# Side-chain substitutions in a minibinder against a NinX family protein

The target was a phage protein of the NinX family, from Enterobacteriaceae.

Target sequence: MKIKTEDLLGIQLDCAAALAIGQKVDFDADTGCLWLEERDVWFTWSPSTEWAQCGPMMENLSISCYQSADPATGKLYHWVGVNELVSPGRRRGLVADNPRTAICRAVVFAKIGHEVDIPDELAEKEPA

Starting binder sequence: SPEIERLIRQIEEIYRRAPGNPKVAHIFAIYERMMANPERVDPESMERILRRFLSAMQYVAAQ

In silico complex, binder last:
């Protein structure tokens, strides 16, 4: 199933982020989680909700993250993630309601592009 | 199964020894949700999944 990178959220975004960095994840329907194995250690994969997994991607791929604010009111609107390796005139920010989602979208955009092919089994993972 | 029982004991013991560890609590919450209906999981899959939970909990508890 193809999804626009700007629309990725939750487990779909987490899966796309793993694809972007070349990590093989295993979706387990019985747990509802993505699982990743590294050097004989298993762990859950959810960088869109865990800074410990998000931060290394931000650093390794030179992702900046900042908030947009209305200077007249000081009200914060969105978080923006952007890959700093593109020229300033071609820089594209990926917006989101939280910083980890913005960073993960920027990672996916930097490595894969505008659309991502997500396994169909993840298409039905909606919040209750 | 004795192996499934052993894995369950080990997972729950890590949780008991790590009060207030948010990384352990996060993984354990996923485990509890699955274990609310353990009969939905065939035994071979259950053993595989429990080994993954144990591996993950040991890792985050040791950090």
């Amino acid at each position: 199933m193809k999804i626009k990178t700007e629309d990725l959220l939750g487990i779909q975004l987490d899966c796309a982020a793993a694809l972007a960095i070349g990590q093989k994840v295993d979706f387990d329907a019985d747990t509802g989680c993505l699982w990743l194995e590294e050097r004989d250690v298993w762990f859950t994969w959810s960088p869109s909700t865990e800074w410990a997994q998000c931060g290394p991607m931000m650093e390794n791929l030179s992702i900046s993250c900042y908030q947009s604010a209305d200077p007249a009111t000081g009200k914060l609107y969105h978080w923006v993630g952007v890959n700093e390796l593109v020229s300033p005139g071609r820089r594209r920010g990926l917006v989101a309601d939280n910083p980890r989602t913005a960073i993960c979208r920027a990672v996916v955009f930097a490595k894969i592009g505008h659309e991502v092919d997500i396994p169909d089994e993840l298409a039905e993972k909606e919040p209750a | 199964s004795p192996e499934i029982e052993r894995l369950i004991r080990q997972i729950e013991e890590i949780y008991r020894r790590a009060p207030g560890n948010p990384k352990v609590a996060h993984i354990f919450a996923i485990y509890e949700r699955m274990m609310a209906n353990p009969e939905r999981v065939d035994p071979e899959s259950m053993e595989r999944i429990l080994r993954r939970f144990l591996s993950a909990m040991q890792y985050v508890a040791a950090q």

All structures and binding effects described here were predicted by computation, and none was measured.

The first candidate carried I30K, in the binder's second helix, and scored far below the starting design. I30 had rested against target C33, whereas the lysine variant could not be placed on the target with confidence. A cysteine side chain is a fairly nonpolar neighbor, and probably suited isoleucine better than a charged amine that needs water around it. I30 was retained.

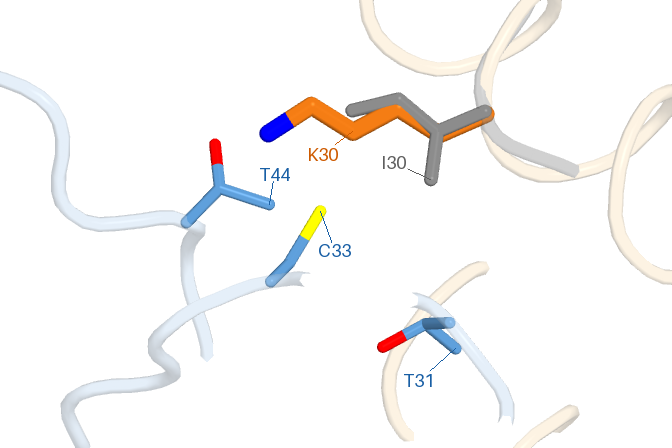
I30K is overlaid on the earlier pose near target T31, C33 and T44, with the old side chain in gray, the new one in orange and target residues in blue. In every panel, a dashed line is a polar contact in that particular model; the text counts only contacts that most of the models share.

R48Y, in the third helix, was predicted to bind much worse than the starting design. The arginine had formed a salt bridge with target D28, and with tyrosine there was no reliable bound structure. Tyrosine can donate a hydrogen bond but has no positive charge to offer a carboxylate, which may explain the loss. The substitution was dropped.

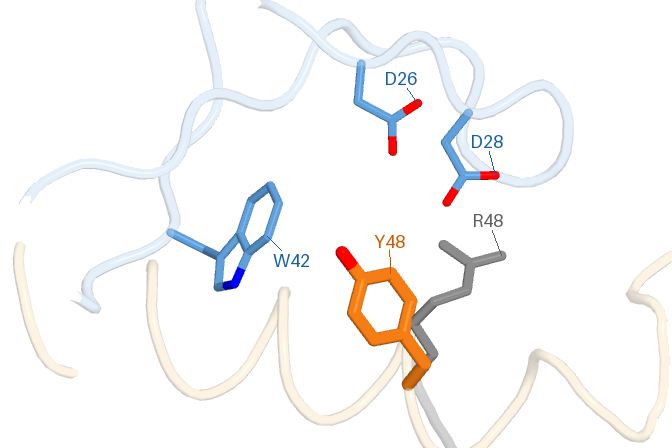
R48Y is superimposed on the earlier pose beside target D26, D28 and W42.

The substitution F53M, also in the third helix, was computed to be unfavorable relative to the start. F53 had lain against target T31 and W35, while the methionine variant's position on the target was uncertain. In this sequence, a flexible thioether apparently could not stand in for the rigid aromatic ring, and the starting design stayed in place.

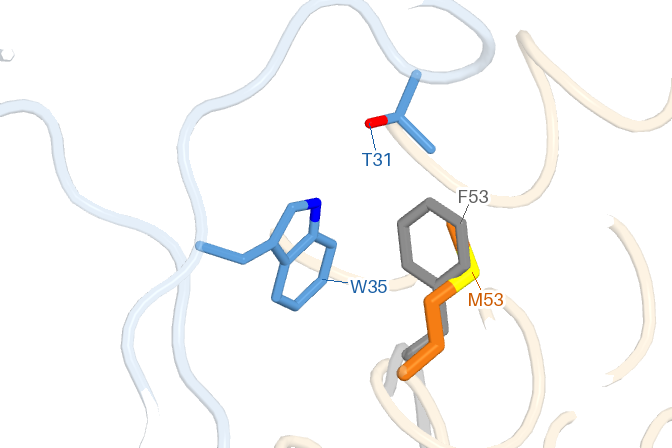
F53M is shown with target T31 and W35.

With I49A, one helical turn before position 53, the candidate scored above the starting design. I49 had pressed against target D28 and D30, whereas alanine only grazed D28 and T31. Elsewhere, binder M34 gained a contact with target D30, and the backbone hydrogen bond between binder A56 and target W42 was lost. A bulky hydrocarbon can screen aspartates from water without giving them a polar partner, so trimming it may have eased that cost and let the helices settle differently. This candidate became the best design so far.

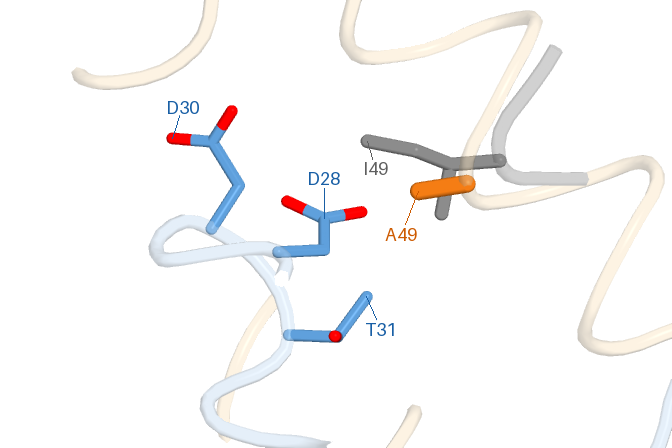
I49A is shown among target D28, D30 and T31.

Adding I8R, in the first helix, left predicted binding about level with the best design so far. Neither isoleucine nor arginine made a lasting contact with the target, which probably explains why so marked a change in chemistry mattered so little. It was not carried forward.

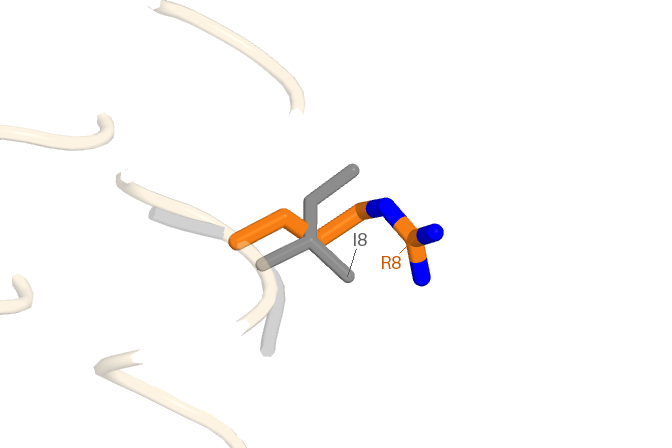
I8R is shown with no target residue near enough to be drawn.

H26R, in the second helix, made the candidate much less likely to bind, by the model, than the I49A design. H26 had only brushed target E50. Although arginine can in principle pair with glutamate, this variant yielded no dependable complex. So light a contact does not explain so large an effect, and the histidine was kept.

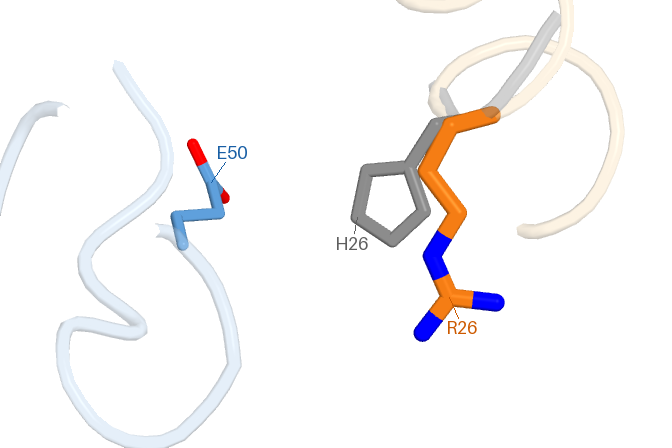
H26R is overlaid on the earlier pose next to target E50.

The next candidate, R48H in the third helix, was far inferior by the score to the best design so far. In the I49A background, R48 made only glancing contact with target D28 and D30, yet its replacement left the binding mode unresolved. Histidine is shorter and mostly uncharged at neutral pH. Together with the tyrosine result, this suggested that a long, positive side chain was useful near these aspartates even without a steady salt bridge. R48 stayed.

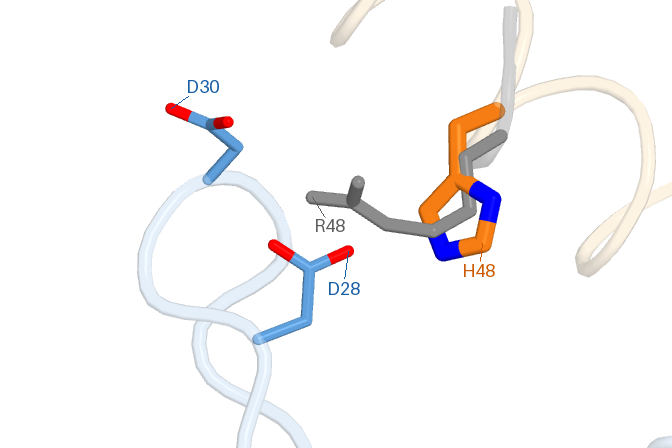
R48H is shown with target D28 and D30.

Y59M, near the end of the third helix, scored far below the best design so far. The tyrosine had leaned on target V41 and F43, nonpolar residues on the same face of a strand, and the model found no convincing placement for the methionine variant. Methionine is hydrophobic too, so the missing feature was probably the broad, flat ring. The substitution was set aside.

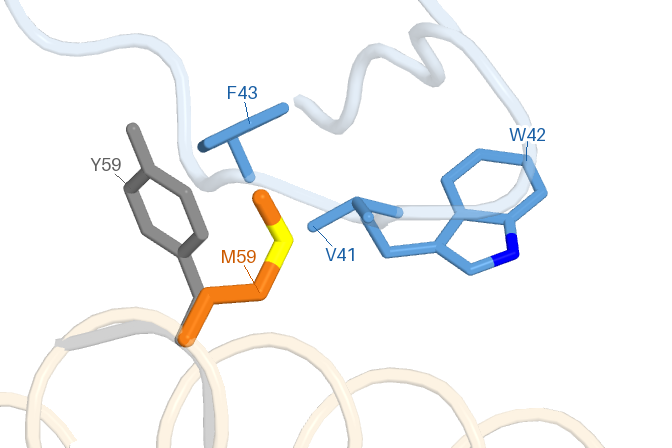
Y59M is superimposed on the earlier pose near target V41, W42 and F43.

A56I, a turn earlier in the same helix, was computed to be strongly unfavorable against the best design so far. A56 had sat just within reach of target W35 and W42, and with isoleucine no well-defined complex emerged. A light contact need not mean there is room to fill: the larger, branched side chain may have crowded the tryptophans and held the helix away from the target. Alanine was retained.

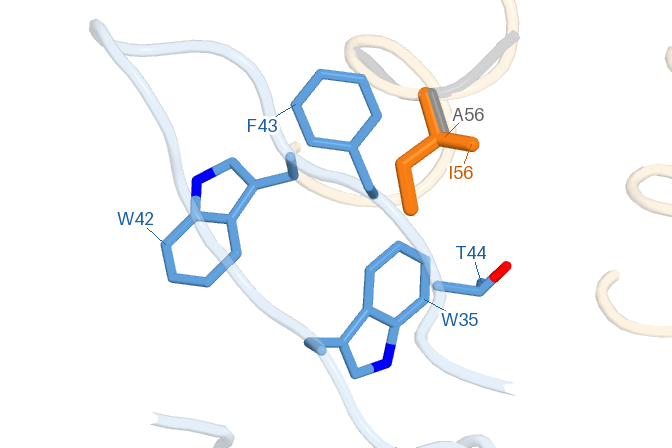
A56I is overlaid on the earlier pose among target W35, W42, F43 and T44.

F53M was then made in the third helix of the I49A design, and this candidate was predicted to bind better than its parent. Methionine lay against target T31 and W35, as phenylalanine had. Binder I30 gained a contact with target T31, while binder R52 lost a salt bridge that it had made to target D28 in the parent. The same substitution had been unfavorable in the starting design, and the two backgrounds differed only at position 49. The smaller residue there may have allowed a fit that suited a flexible side chain at 53. The best design so far now carried I49A and F53M.

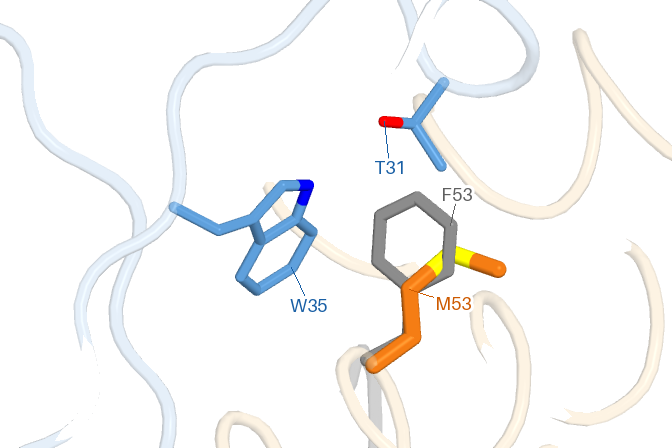
F53M is shown in the I49A background with target T31 and W35.

R52W, in the middle of the third helix, scored far below this new best design and was discarded. R52 had formed a salt bridge with target D26 while lying against W35 and W42, but the tryptophan variant had no trustworthy bound arrangement. Arginine suits such a site because its flat, charged end can both pair with a carboxylate and rest on aromatic rings. Tryptophan removed the charge and may also have been too wide.

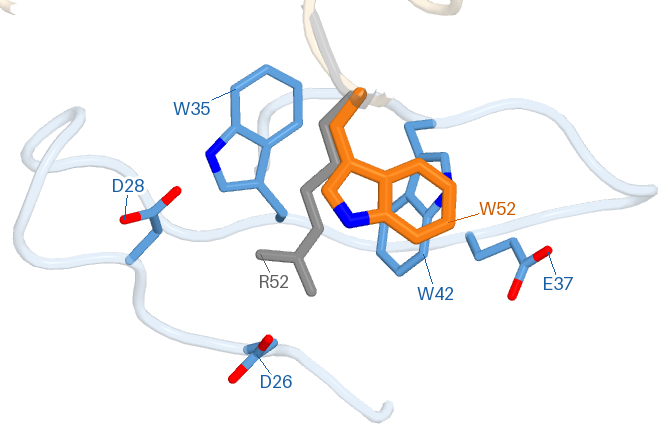
R52W is superimposed on the earlier pose with target D26, D28, W35, E37 and W42.

At the same position, R52I was much less likely to bind, by the model, than the best design so far. Again the binder could not be reliably positioned. Isoleucine cannot form the salt bridge to target D26 and has less reach toward W35 and W42. Since both an aromatic and an aliphatic replacement fared badly, nonpolar surface alone seemed insufficient here, and R52 was kept.

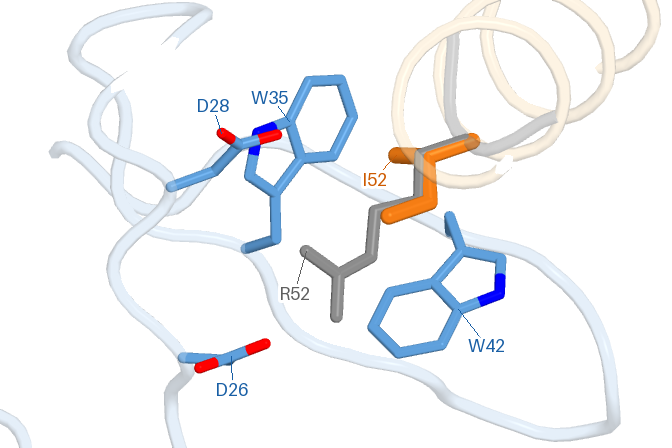
R52I is overlaid on the earlier pose with target D26, D28, W35 and W42.

The neighboring substitution M53H was predicted to bind far worse than the best design so far. Methionine had fitted against target T31 and W35, whereas the histidine variant's placement remained in doubt. The polar imidazole was probably a poorer partner for the threonine methyl group and the tryptophan ring than either methionine or phenylalanine. M53 remained.

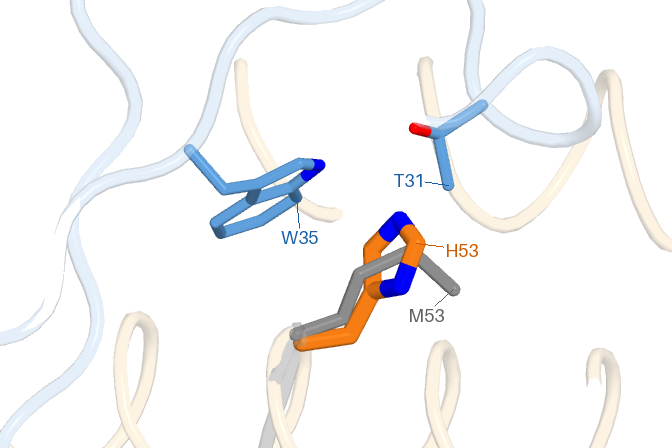
M53H is superimposed on the earlier pose beside target T31 and W35.

For Y59F, late in the third helix, the score was about the same as for the best design so far. Phenylalanine preserved the tyrosine's contacts with target V41 and F43. Set beside Y59M, this implied that the ring did the work and the hydroxyl added little. With no clear gain, tyrosine was carried forward.

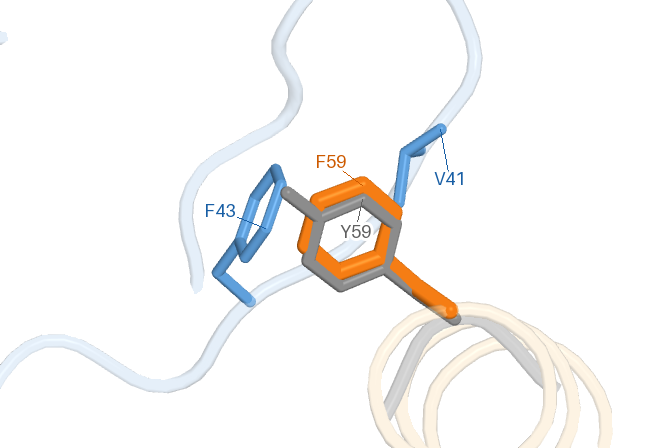
Y59F is shown with target V41 and F43.

The candidate with V60A, near the binder's C-terminus in the third helix, was superior by the score to the best design so far. Neither valine nor alanine touched the target consistently, so the contacts do not account for the gain. Alanine is more at home in a helix than the beta-branched valine, and one possibility is that it steadied the turn bearing binder Y59. V60A was kept alongside I49A and F53M.

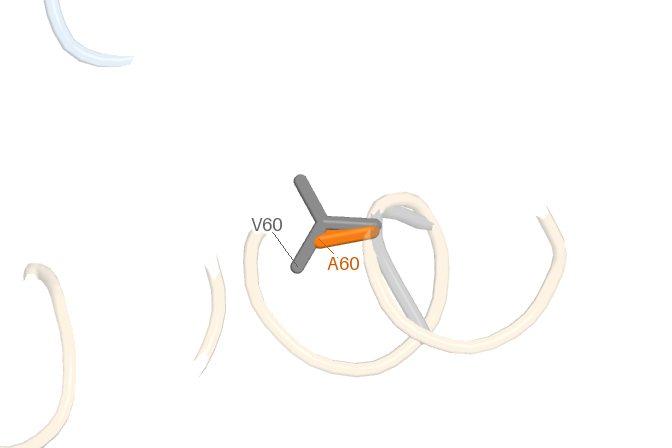
V60A is shown with no target residue close enough to appear.

D42T, in the binder loop between the second and third helices, was computed to be roughly neutral relative to the best design so far. Position 42 had no persistent target contact before or after the substitution. Binder S45 gained a hydrogen bond to target D30, but this brought no evident advantage, perhaps because water can satisfy such groups about as well. The aspartate was retained.

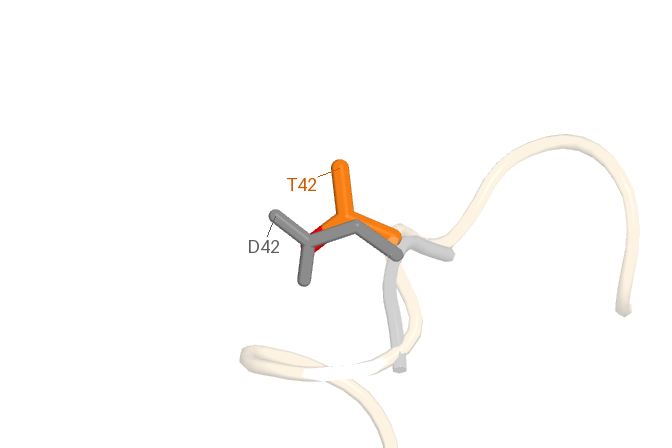
D42T is shown without target residues, as none lies close enough.

M53H was also made in the third helix of the design containing V60A, and it scored far below that design. Where methionine had contacted both target T31 and W35, histidine met only T31, and the binder adopted a different pose. The lost tryptophan contact was consistent with a need for a nonpolar side chain at this position, and methionine was kept.

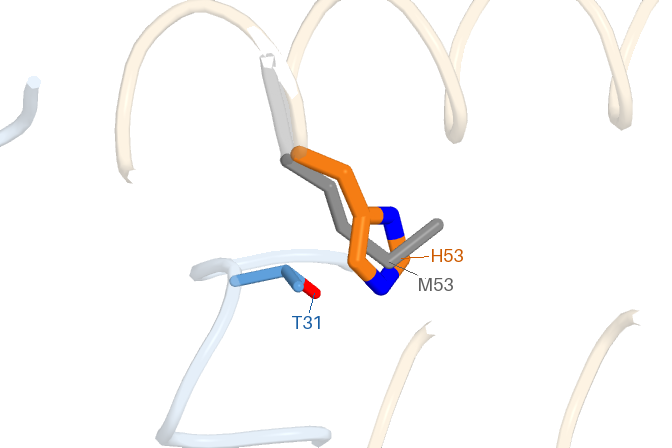
M53H is shown with target T31, with the earlier binder superimposed on the candidate's pose.

The best design overall carried I49A, F53M and V60A. It was predicted to bind far better than the starting design, and its interface was modelled with confidence.

Final binder sequence: SPEIERLIRQIEEIYRRAPGNPKVAHIFAIYERMMANPERVDPESMERALRRMLSAMQYAAAQ

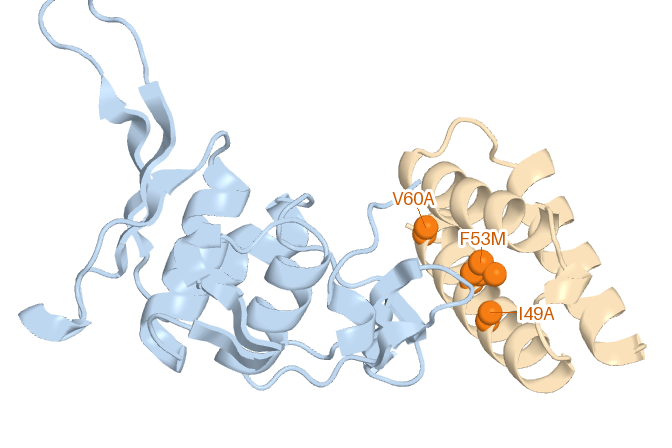
The whole final complex is shown with the target in pale blue, the binder in pale orange and the side chains changed by I49A, F53M and V60A as orange spheres.

The predictions favored a binder whose third helix met both the acidic and the aromatic residues of the target's strands. Arginine was preferred at binder position 52, pairing with target D26 and lying against W35 and W42. Position 53 called for a nonpolar side chain against target T31 and W35, with methionine ahead of phenylalanine only once position 49 was alanine. Position 59 called for an aromatic ring, tyrosine or phenylalanine, over target V41 and F43, and the nonpolar I30 of the second helix covered target T31 and C33. Binder S55 hydrogen-bonded to the backbone of target W42, and binder M34 and V41 rested on target D30, although these positions were never varied.

Around that core, the predictions favored alanine at binder positions 49, 56 and 60, and the retention of H26 and R48 despite their faint contacts. They argued against branched bulk at 49 or 56, lysine at 30, histidine at 53, loss of the positive charge at 48 or 52, and loss of the ring at 59.